# Reshaping a nanobody against L-rhamnose mutarotase

A helix glutamate stood out at this site on an Actinomycetes L-rhamnose mutarotase: the starting nanobody wrapped its CDR2 loop around it, while CDR3 reached into a largely hydrophobic region nearby. All structures and outcomes here were computed, and none was tested experimentally.

Target sequence: MGVRKIDESTEDEGVDVERVCFTMRLKPERVADYLAAHETVWPEMLDALRETGWSDYSLFVDREEALVVGFLETDDFEGAIAAMNEREVNARWQATMAGFFAEETAPDRTMKRLTEYFRLRGGAEGSAERCCDPSAEGACDRGSHVTRPDQAS

Starting nanobody: QVQLVESGGGLVQAGGSLRLSCAASGYTISRGIMGWFRQAPGKEREGVAAMLPSSGSTLYADSVKGRFTISRDKGKNTVYLQMDSLKPEDTATYYCAAMPFPLPLLPLHHWGQGTQVTVSS

Computed backbone of the complex, before any changes:
């Protein structure tokens, strides 16, 4: 008999999880200071990140190119930003960092969000609309997942 | 592109008042944290006041609490700093800042050009 859709995670691996990747260029001579500031991030700041949807928030650096690459997953990137903007600890952190790096005020587009153009799906449900391989039925129209791969931008 | 233009600075005697304005263009002031900073010669730029975008909640440095008030007029897309009971120690260049992308842990600010405030004894 018909069963309702079982569980969302299965049917909707694409359920509203945004994967955000960005780059930011640093002044070469300040890379070490920048990295050192992240060794002592306030616990309250870390808690605010967890509470406002910054999942798996990771920052990577290419020291020779002074390039930071950031990644996170979130249900709603704009919402995560808005929520952090309402946390007093974040305003204090931003003010503190501005004082340490005032000469690094980069007024132009210092943050550049990148487009994901390929993702190897995880094992589990991988989401999506996995085209069933009807072993038998052949049914699926392979075109399954066609969305992601051809989305170069 | 974001532009922030401060005005309202000047010379004033101790105990006096000034009101600074920061007109924003290319950016809606209620979308990110807006703040006022100041920098005296030879010193680091320090935060003076900030306003959280949605709630309008305000934060102040201890040295100015009770004397300075940050406010905004969304219709004019302008942020203000009312400075009362001014002291010679408040002498500095005052800067407006917009922090629209508080990429947590990453400092990303837009600054105005600054306006000078000089408080004489």
């Amino acid at each position: 008999m018909g069963v309702r859709k079982i569980d969302e995670s299965t049917e909707d691996e694409g359920v509203d999880v945004e994967r955000v990747c960005f780059t930011m260029r640093l002044k070469p001579e300040r890379v070490a200071d920048y990295l050192a500031a992240h060794e002592t991030v306030w616990p309250e700041m870390l808690d605010a990140l967890r509470e406002t949807g910054w999942s798996d928030y990771s920052l990577f650096v290419d020291r020779e190119e002074a390039l930071v690459v950031g990644f996170l997953e979130t249900d709603d990137f704009e919402g995560a930003i808005a929520a952090m903007n309402e946390r007093e600890v974040n305003a204090r952190w931003q003010a503190t960092m501005a004082g340490f790096f005032a000469e690094e005020t980069a007024p132009d587009r210092t943050m550049k969000r990148l487009t994901e153009y390929f993702r190897l799906r995880g094992g589990a449900e991988g989401s999506a609309e996995r085209c069933c391989d009807p072993s038998a039925e052949g049914a699926c129209d392979r075109g399954s997942h066609v969305t992601r791969p051809d989305q170069a931008s | 592109q974001v532009q922030l233009v401060e005005s309202g600075g000047g010379l004033v005697q101790a105990g006096g008042s000034l009101r600074l304005s920061c007109a924003a263009s290319g950016y809606t002031i209620s979308r990110g944290i807006m703040g006022w900073f100041r920098q005296a010669p030879g010193k680091e730029r320090e935060g003076v006041a900030a306003m959280l975008p949605s709630s309008g909640s305000t934060l102040y440095a201890d040295s100015v609490k009770g004397r300075f008030t940050i406010s905004r007029d969304k219709g004019k897309n302008t942020v203000y700093l009312q400075m009362d009971s001014l002291k010679p120690e408040d002498t500095a260049t005052y800067y407006c800042a917009a922090m629209p992308f508080p990429l947590p842990l990453l400092p990303l600010h837009h600054w105005g050009q600054g306006t000078q405030v000089t408080v004489s004894s």

Numbering runs sequentially along each chain, without an antibody scheme. Substitutions always refer to the binder, and each round began from the best design so far.

## Round 1: Pro102→Asn, Pro104→Glu, Leu105→Met

In CDR3, Pro102 had rested on target Asn85 and Gln94, Pro104 on Leu49, Trp54 and Met84, and Leu105 among His38, Val41, Met45, Leu59 and Trp93. With these substitutions, predicted binding improved, and all were kept.

The pose shifted. Binder Glu104 formed a salt bridge with target Arg109 and hydrogen bonds to Tyr34 and, through its backbone, His38. Binder Met105 met target Leu49 and bonded to Trp93 through its backbone, while Asn102 made little contact. Charge pairing plausibly helped, though no substitution was tested alone.

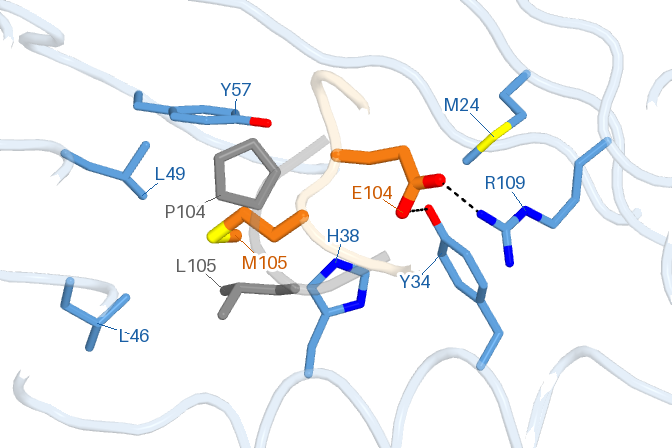
Pro104→Glu and Leu105→Met near target Tyr34, His38, Leu49 and Arg109, with the old binder laid onto the new pose, old side chains gray, new ones orange and target residues blue. Each close-up shows one of several predicted models, with close polar atoms joined by dashes; the text follows the consensus of the predictions, so the two can differ.

## Round 2: Pro100→Ala

Pro100 in CDR3 had only grazed target Asn85 and Gln94. Carrying alanine, the binder was predicted to bind worse than the best design so far, so proline stayed.

Ala100 gained a backbone hydrogen bond to target Gln94, but binder Met99 and His109 lost their bonds to that residue. The exchange may have been a poor one.

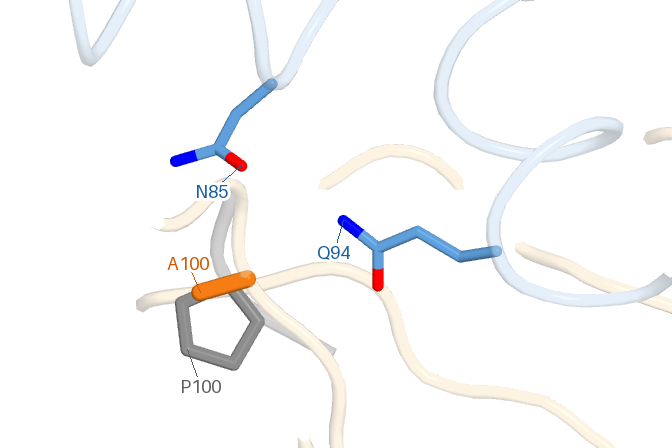
Pro100→Ala beside target Asn85 and Gln94.

## Round 3: Gly32→Glu, Glu104→Arg, Pro107→Ala

Gly32 in CDR1 had brushed target Asn85, Glu104 had paired with Arg109, and Pro107 in CDR3 had lain against target Gln94, Met97 and Phe101. Our calculations indicated that these substitutions strongly disfavored complex formation, and they were discarded.

Binder Arg104 paired with target Asp108 instead, Ala107 lacked proline's backbone bond to target Arg109, and Glu32 remained peripheral. The new salt bridge evidently did not offset the losses, which could not be assigned to one change.

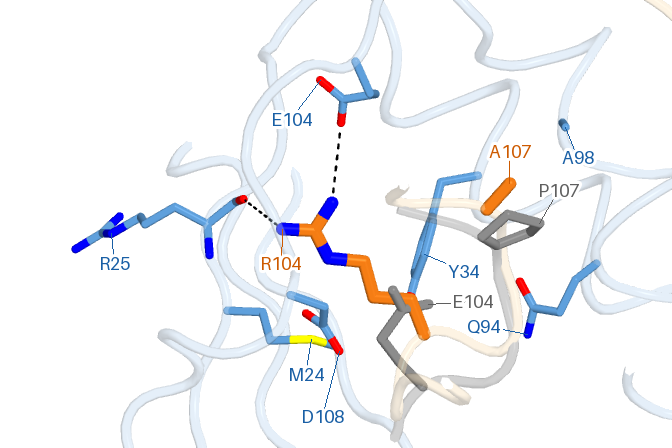
Glu104→Arg and Pro107→Ala with target Met24, Tyr34, Gln94, Ala98 and Asp108.

## Round 4: Leu52→Lys, Glu104→Tyr, Met105→Tyr

Leu52 in CDR2 had leaned on target Glu86, Glu104 had engaged Tyr34 and Arg109, and Met105 had touched Leu49 and Trp93. With these substitutions, predicted binding weakened sharply, and none was retained.

No reliable pose emerged, so new contacts could not be read. Adjacent tyrosines may have crowded the site, and tyrosine could not replace the glutamate's charge.

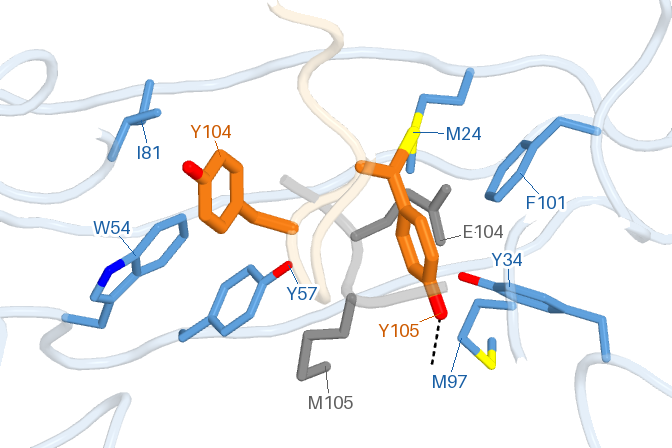
Glu104→Tyr and Met105→Tyr with target Met24, Tyr34, Trp54 and Tyr57.

## Round 5: Gly32→Asn, Pro53→Leu, Leu59→Phe

Gly32 had sat at the edge of target Asn85. In CDR2, Pro53 had covered target Asn85 and Glu86, and Leu59 had touched Glu88. Carrying these substitutions, the binder was expected to bind far worse, and they were dropped.

Binder Phe59 spread across target Glu88, Ala91 and Arg92, and Asn32 stayed marginal. Leu53, however, made no lasting contact, and binder Ser54 and Ser55 lost their hydrogen bonds to target Glu86. Removing proline may have reshaped the CDR2 turn.

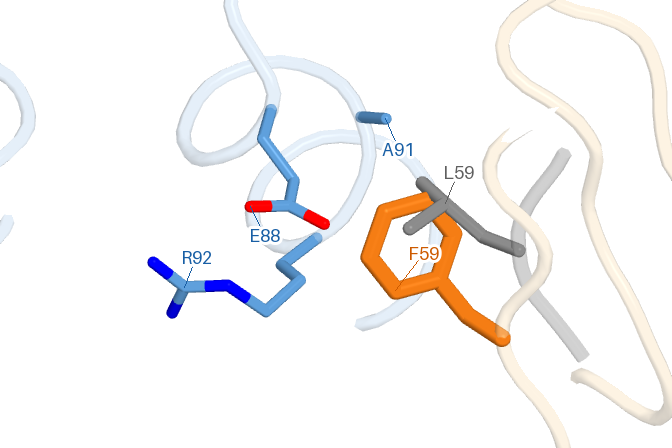
Leu59→Phe beside target Glu88, Ala91 and Arg92.

## Round 6: Ser54→Thr

Ser54 in CDR2 had touched target Glu86 and bonded to it through the backbone. Our calculations indicated that threonine was roughly neutral toward complex formation, and serine remained.

Thr54 kept those contacts and added a side-chain hydrogen bond, while binder Pro53 slipped off Glu86. Either small hydroxyl residue appeared to suit this spot.

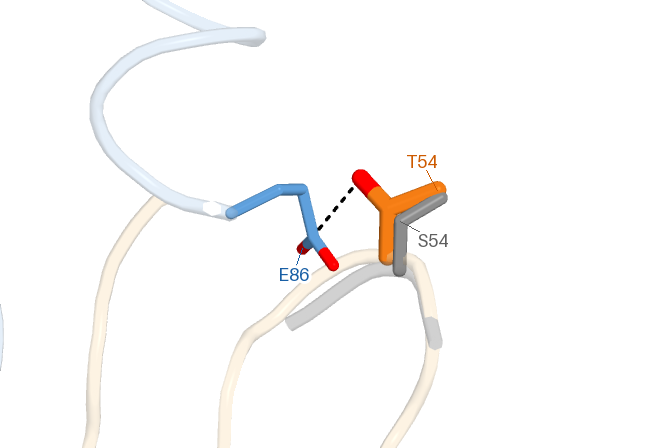
Ser54→Thr beside target Glu86.

## Round 7: Leu108→Glu

Leu108 in CDR3 had lain along a target loop, against Glu104, Thr105, Ala106 and Arg109. With glutamate there, predicted binding weakened, so leucine was retained.

Binder Glu108 touched only target Pro107 and formed no salt bridge with Arg109. Lost nonpolar contact, and perhaps repulsion from the target's Glu104 and Asp108, could explain the decline.

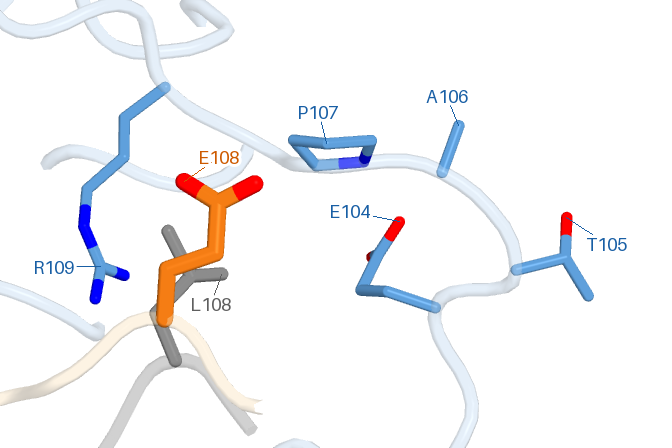
Leu108→Glu along the target loop containing Glu104, Thr105, Ala106, Pro107 and Arg109.

## Round 8: Pro107→Leu

Binder Pro107 had nestled against target Gln94, Met97 and Phe101, its backbone bonded to Arg109. Carrying leucine, the binder was predicted to bind far worse than the best design so far, and the substitution was rejected.

Leu107 kept the Arg109 bond but moved toward target Tyr34, leaving Gln94 and Met97. Binder Met99, Glu104 and Leu106 all lost backbone bonds to the target, suggesting that the proline ring had held the surrounding loop in place.

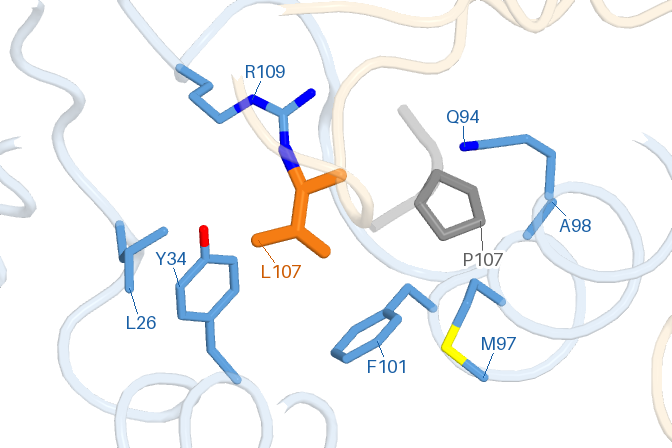
Pro107→Leu among target Tyr34, Gln94, Met97, Phe101 and Arg109.

## Round 9: Ser55→Thr

Ser55 in CDR2 had hydrogen-bonded to target Glu86 through both backbone and side chain. Our calculations indicated that threonine left complex formation about as favorable, and serine was kept.

Thr55 scarcely reached Glu86, and binder Leu52 and Ser54 also lost packing there. These contacts apparently mattered less than their appearance suggested, perhaps because water competes well for a surface carboxylate.

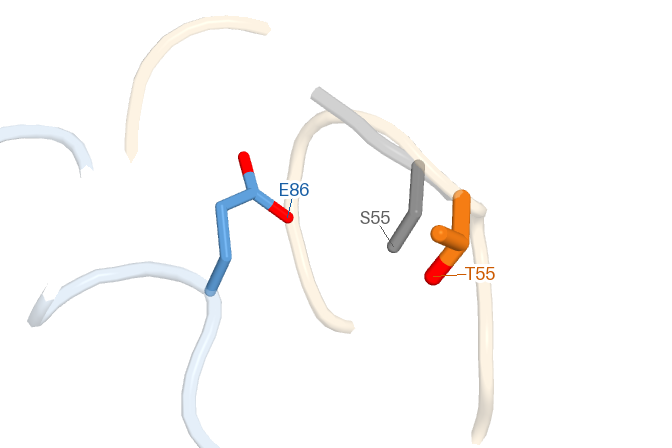
Ser55→Thr beside target Glu86.

## Round 10: Asn102→Arg, Leu103→Ile, Glu104→Ala

Asn102 had skimmed target Arg109 and Met111. Leu103 had filled a pocket of target Phe22, Trp54, Leu72, Phe77 and Met111, and Glu104 had held the Arg109 salt bridge. With these substitutions, modelled binding weakened, and they were set aside.

Ile103 occupied much the same pocket and Arg102 made only faint contact, but Ala104 gave up the salt bridge and hydrogen bonds. That loss was the likeliest cause, although it was not isolated.

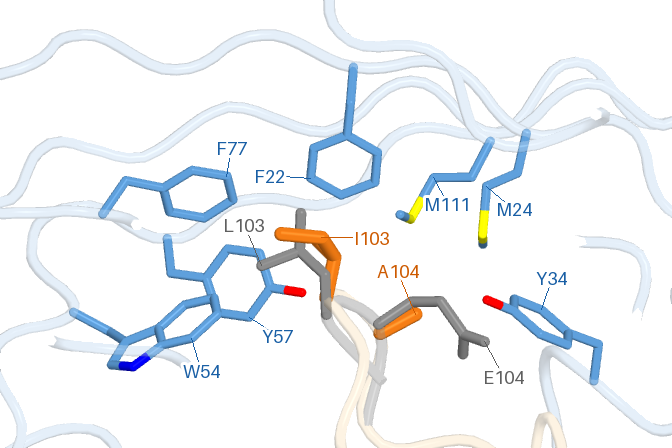
Leu103→Ile and Glu104→Ala with target Phe22, Tyr34, Trp54, Tyr57 and Phe77.

## Round 11: Gly32→Glu, Ile33→Val, Phe101→Val

In CDR1, Gly32 had grazed target Asn85 and Ile33 had touched Ala91. Binder Phe101 in CDR3 had sat among target Leu49, Trp54, Ile81 and Met84. Carrying these substitutions, the binder was predicted to bind far worse, and none went forward.

The complex could not be placed with confidence. Valine may have underfilled the aromatic ring's space, but Gly32 had also been replaced in other sharply poorer variants, so the cause stayed open.

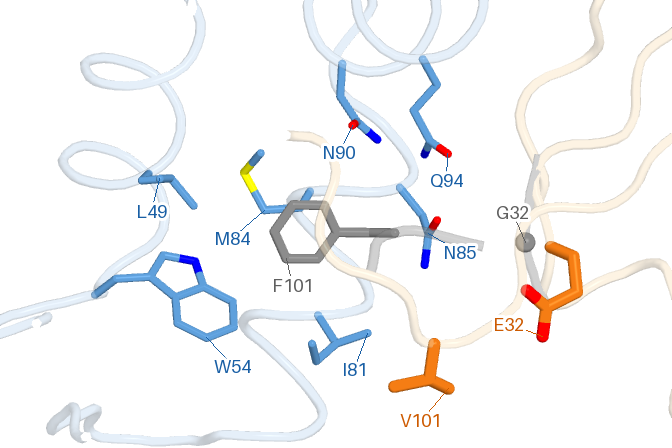
Phe101→Val and Gly32→Glu, laid onto the earlier design's pose, near target Leu49, Trp54, Ile81, Met84 and Asn85.

## Round 12: Leu103→Pro

Leu103 had occupied the pocket lined by target Phe22, Trp54, Leu72, Phe77 and Met111, with a backbone bond to Tyr57. Our calculations indicated that proline favored complex formation, and this became the best design so far.

Pro103 kept the backbone bond and most of the pocket, exchanging target Leu72 for Ile81. Binder Glu104 and Met105 gained contact with target Leu59 and Val41 respectively, although binder Leu106 lost its bond to Arg109. Proline probably stiffened the loop while still presenting a nonpolar surface to the aromatic walls.

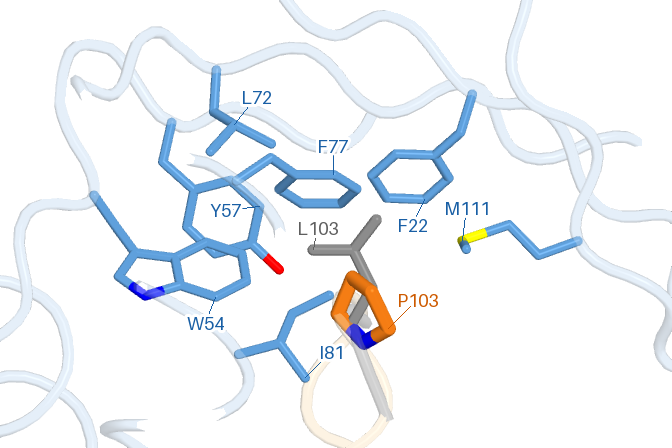
Leu103→Pro among target Phe22, Trp54, Tyr57, Phe77, Ile81 and Met111.

## Round 13: Pro107→Glu

Binder Pro107 now rested on target Met97 and Phe101, still bonded to Arg109. With glutamate in its place, predicted binding weakened greatly, so proline stayed.

Glu107 hardly engaged the target and made no salt bridge with Arg109, while binder Pro100 and Glu104 lost hydrogen bonds to target Gln94 and Tyr34. Since hydrophobic leucine had also fared badly, ring shape probably mattered beyond polarity.

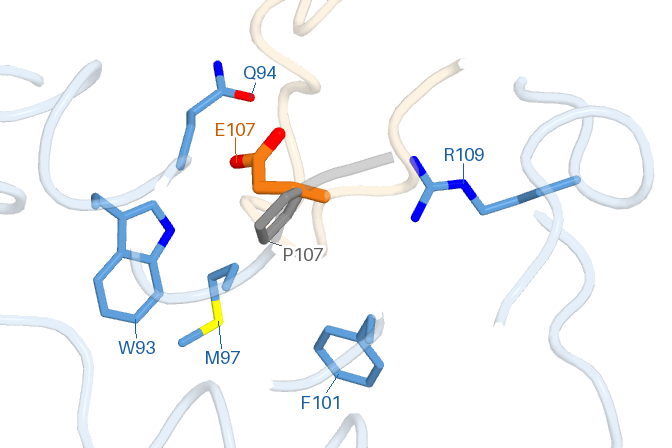
Pro107→Glu near target Gln94, Met97, Phe101 and Arg109.

## Round 14: Pro53→Asn, Pro103→Leu, Met105→Trp

Pro53 had covered target Asn85 and Glu86, Pro103 had sat in the aromatic pocket, and Met105 had touched target Val41, Leu49 and Tyr57. Carrying these substitutions, the binder was expected to bind far worse, and they were abandoned.

The calculation gave no trustworthy arrangement. Leucine at 103 had supported a pose before, so suspicion fell more on tryptophan's bulk or the loss of the CDR2 proline.

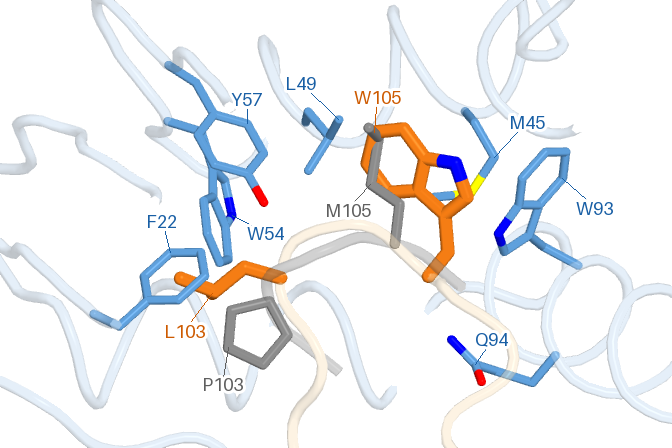
Met105→Trp and Pro103→Leu with target Phe22, Met45, Leu49, Trp54 and Trp93.

## Round 15: Pro100→Asn, Leu106→Val, His109→Leu

In CDR3, Pro100 had made a backbone bond to target Gln94, Leu106 had touched target Tyr34, Ala37, His38 and Phe101, and His109 had bonded to Gln94 and rested on Ala98. Our calculations indicated that these substitutions favored complex formation, and all were kept.

Asn100 hydrogen-bonded to target Asn85, which alanine's side chain could not have done. Val106 reached target Met97 and restored the backbone bond to Arg109. Leu109 lay on target Ala98 and Ala102 and made a backbone-to-backbone bond with Ala106. These gains seemed to outweigh the loss of binder Glu104's bond to Tyr34, but the credit could not be divided.

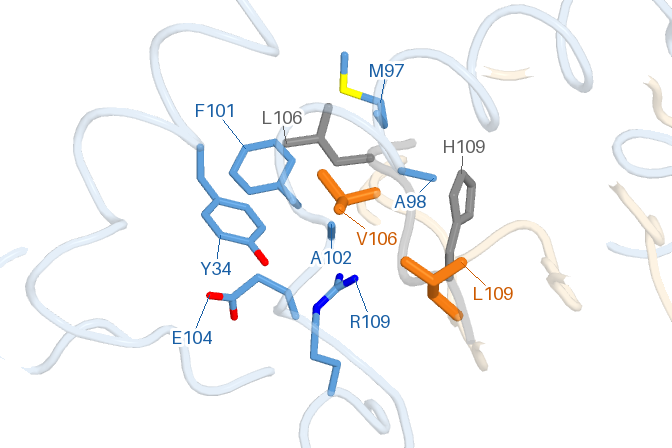
Leu106→Val and His109→Leu with target Tyr34, Met97, Ala98, Phe101, Ala102 and Arg109.

## The resulting design

The round 15 design was the best overall, with a confidently modelled interface and far better predicted binding than the start. It carried Pro100→Asn, Pro102→Asn, Leu103→Pro, Pro104→Glu, Leu105→Met, Leu106→Val and His109→Leu, all in CDR3.

Final sequence: QVQLVESGGGLVQAGGSLRLSCAASGYTISRGIMGWFRQAPGKEREGVAAMLPSSGSTLYADSVKGRFTISRDKGKNTVYLQMDSLKPEDTATYYCAAMNFNPEMVPLLHWGQGTQVTVSS

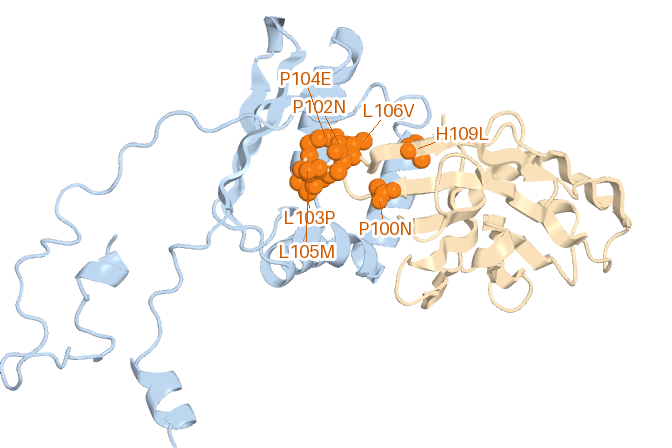
The whole final complex, with the target pale blue, the binder pale orange and side chains that differ from the start as orange spheres.

## What this target wants from a binder

The predictions favored an interface carried by a well-shaped CDR3. The clearest evidence supported proline at binder position 103, against target Phe22, Trp54 and Phe77, and proline at 107, against Met97. Leucine suited 108 better than glutamate.

Combined substitutions gave more tentative support to an aromatic ring at binder position 101, an acid at 104 facing target Arg109, a flexible nonpolar chain at 105, an amide at 100 facing Asn85, and aliphatic side chains at 106 and 109. Around target Glu86, serine or threonine served about equally at binder positions 54 and 55.

The predictions argued against replacing binder Pro107 or adding an acid at 107 or 108 merely because target Arg109 was close. Less certainly, they disfavored large aromatics at 105 and the loss of binder Gly32 or Pro53.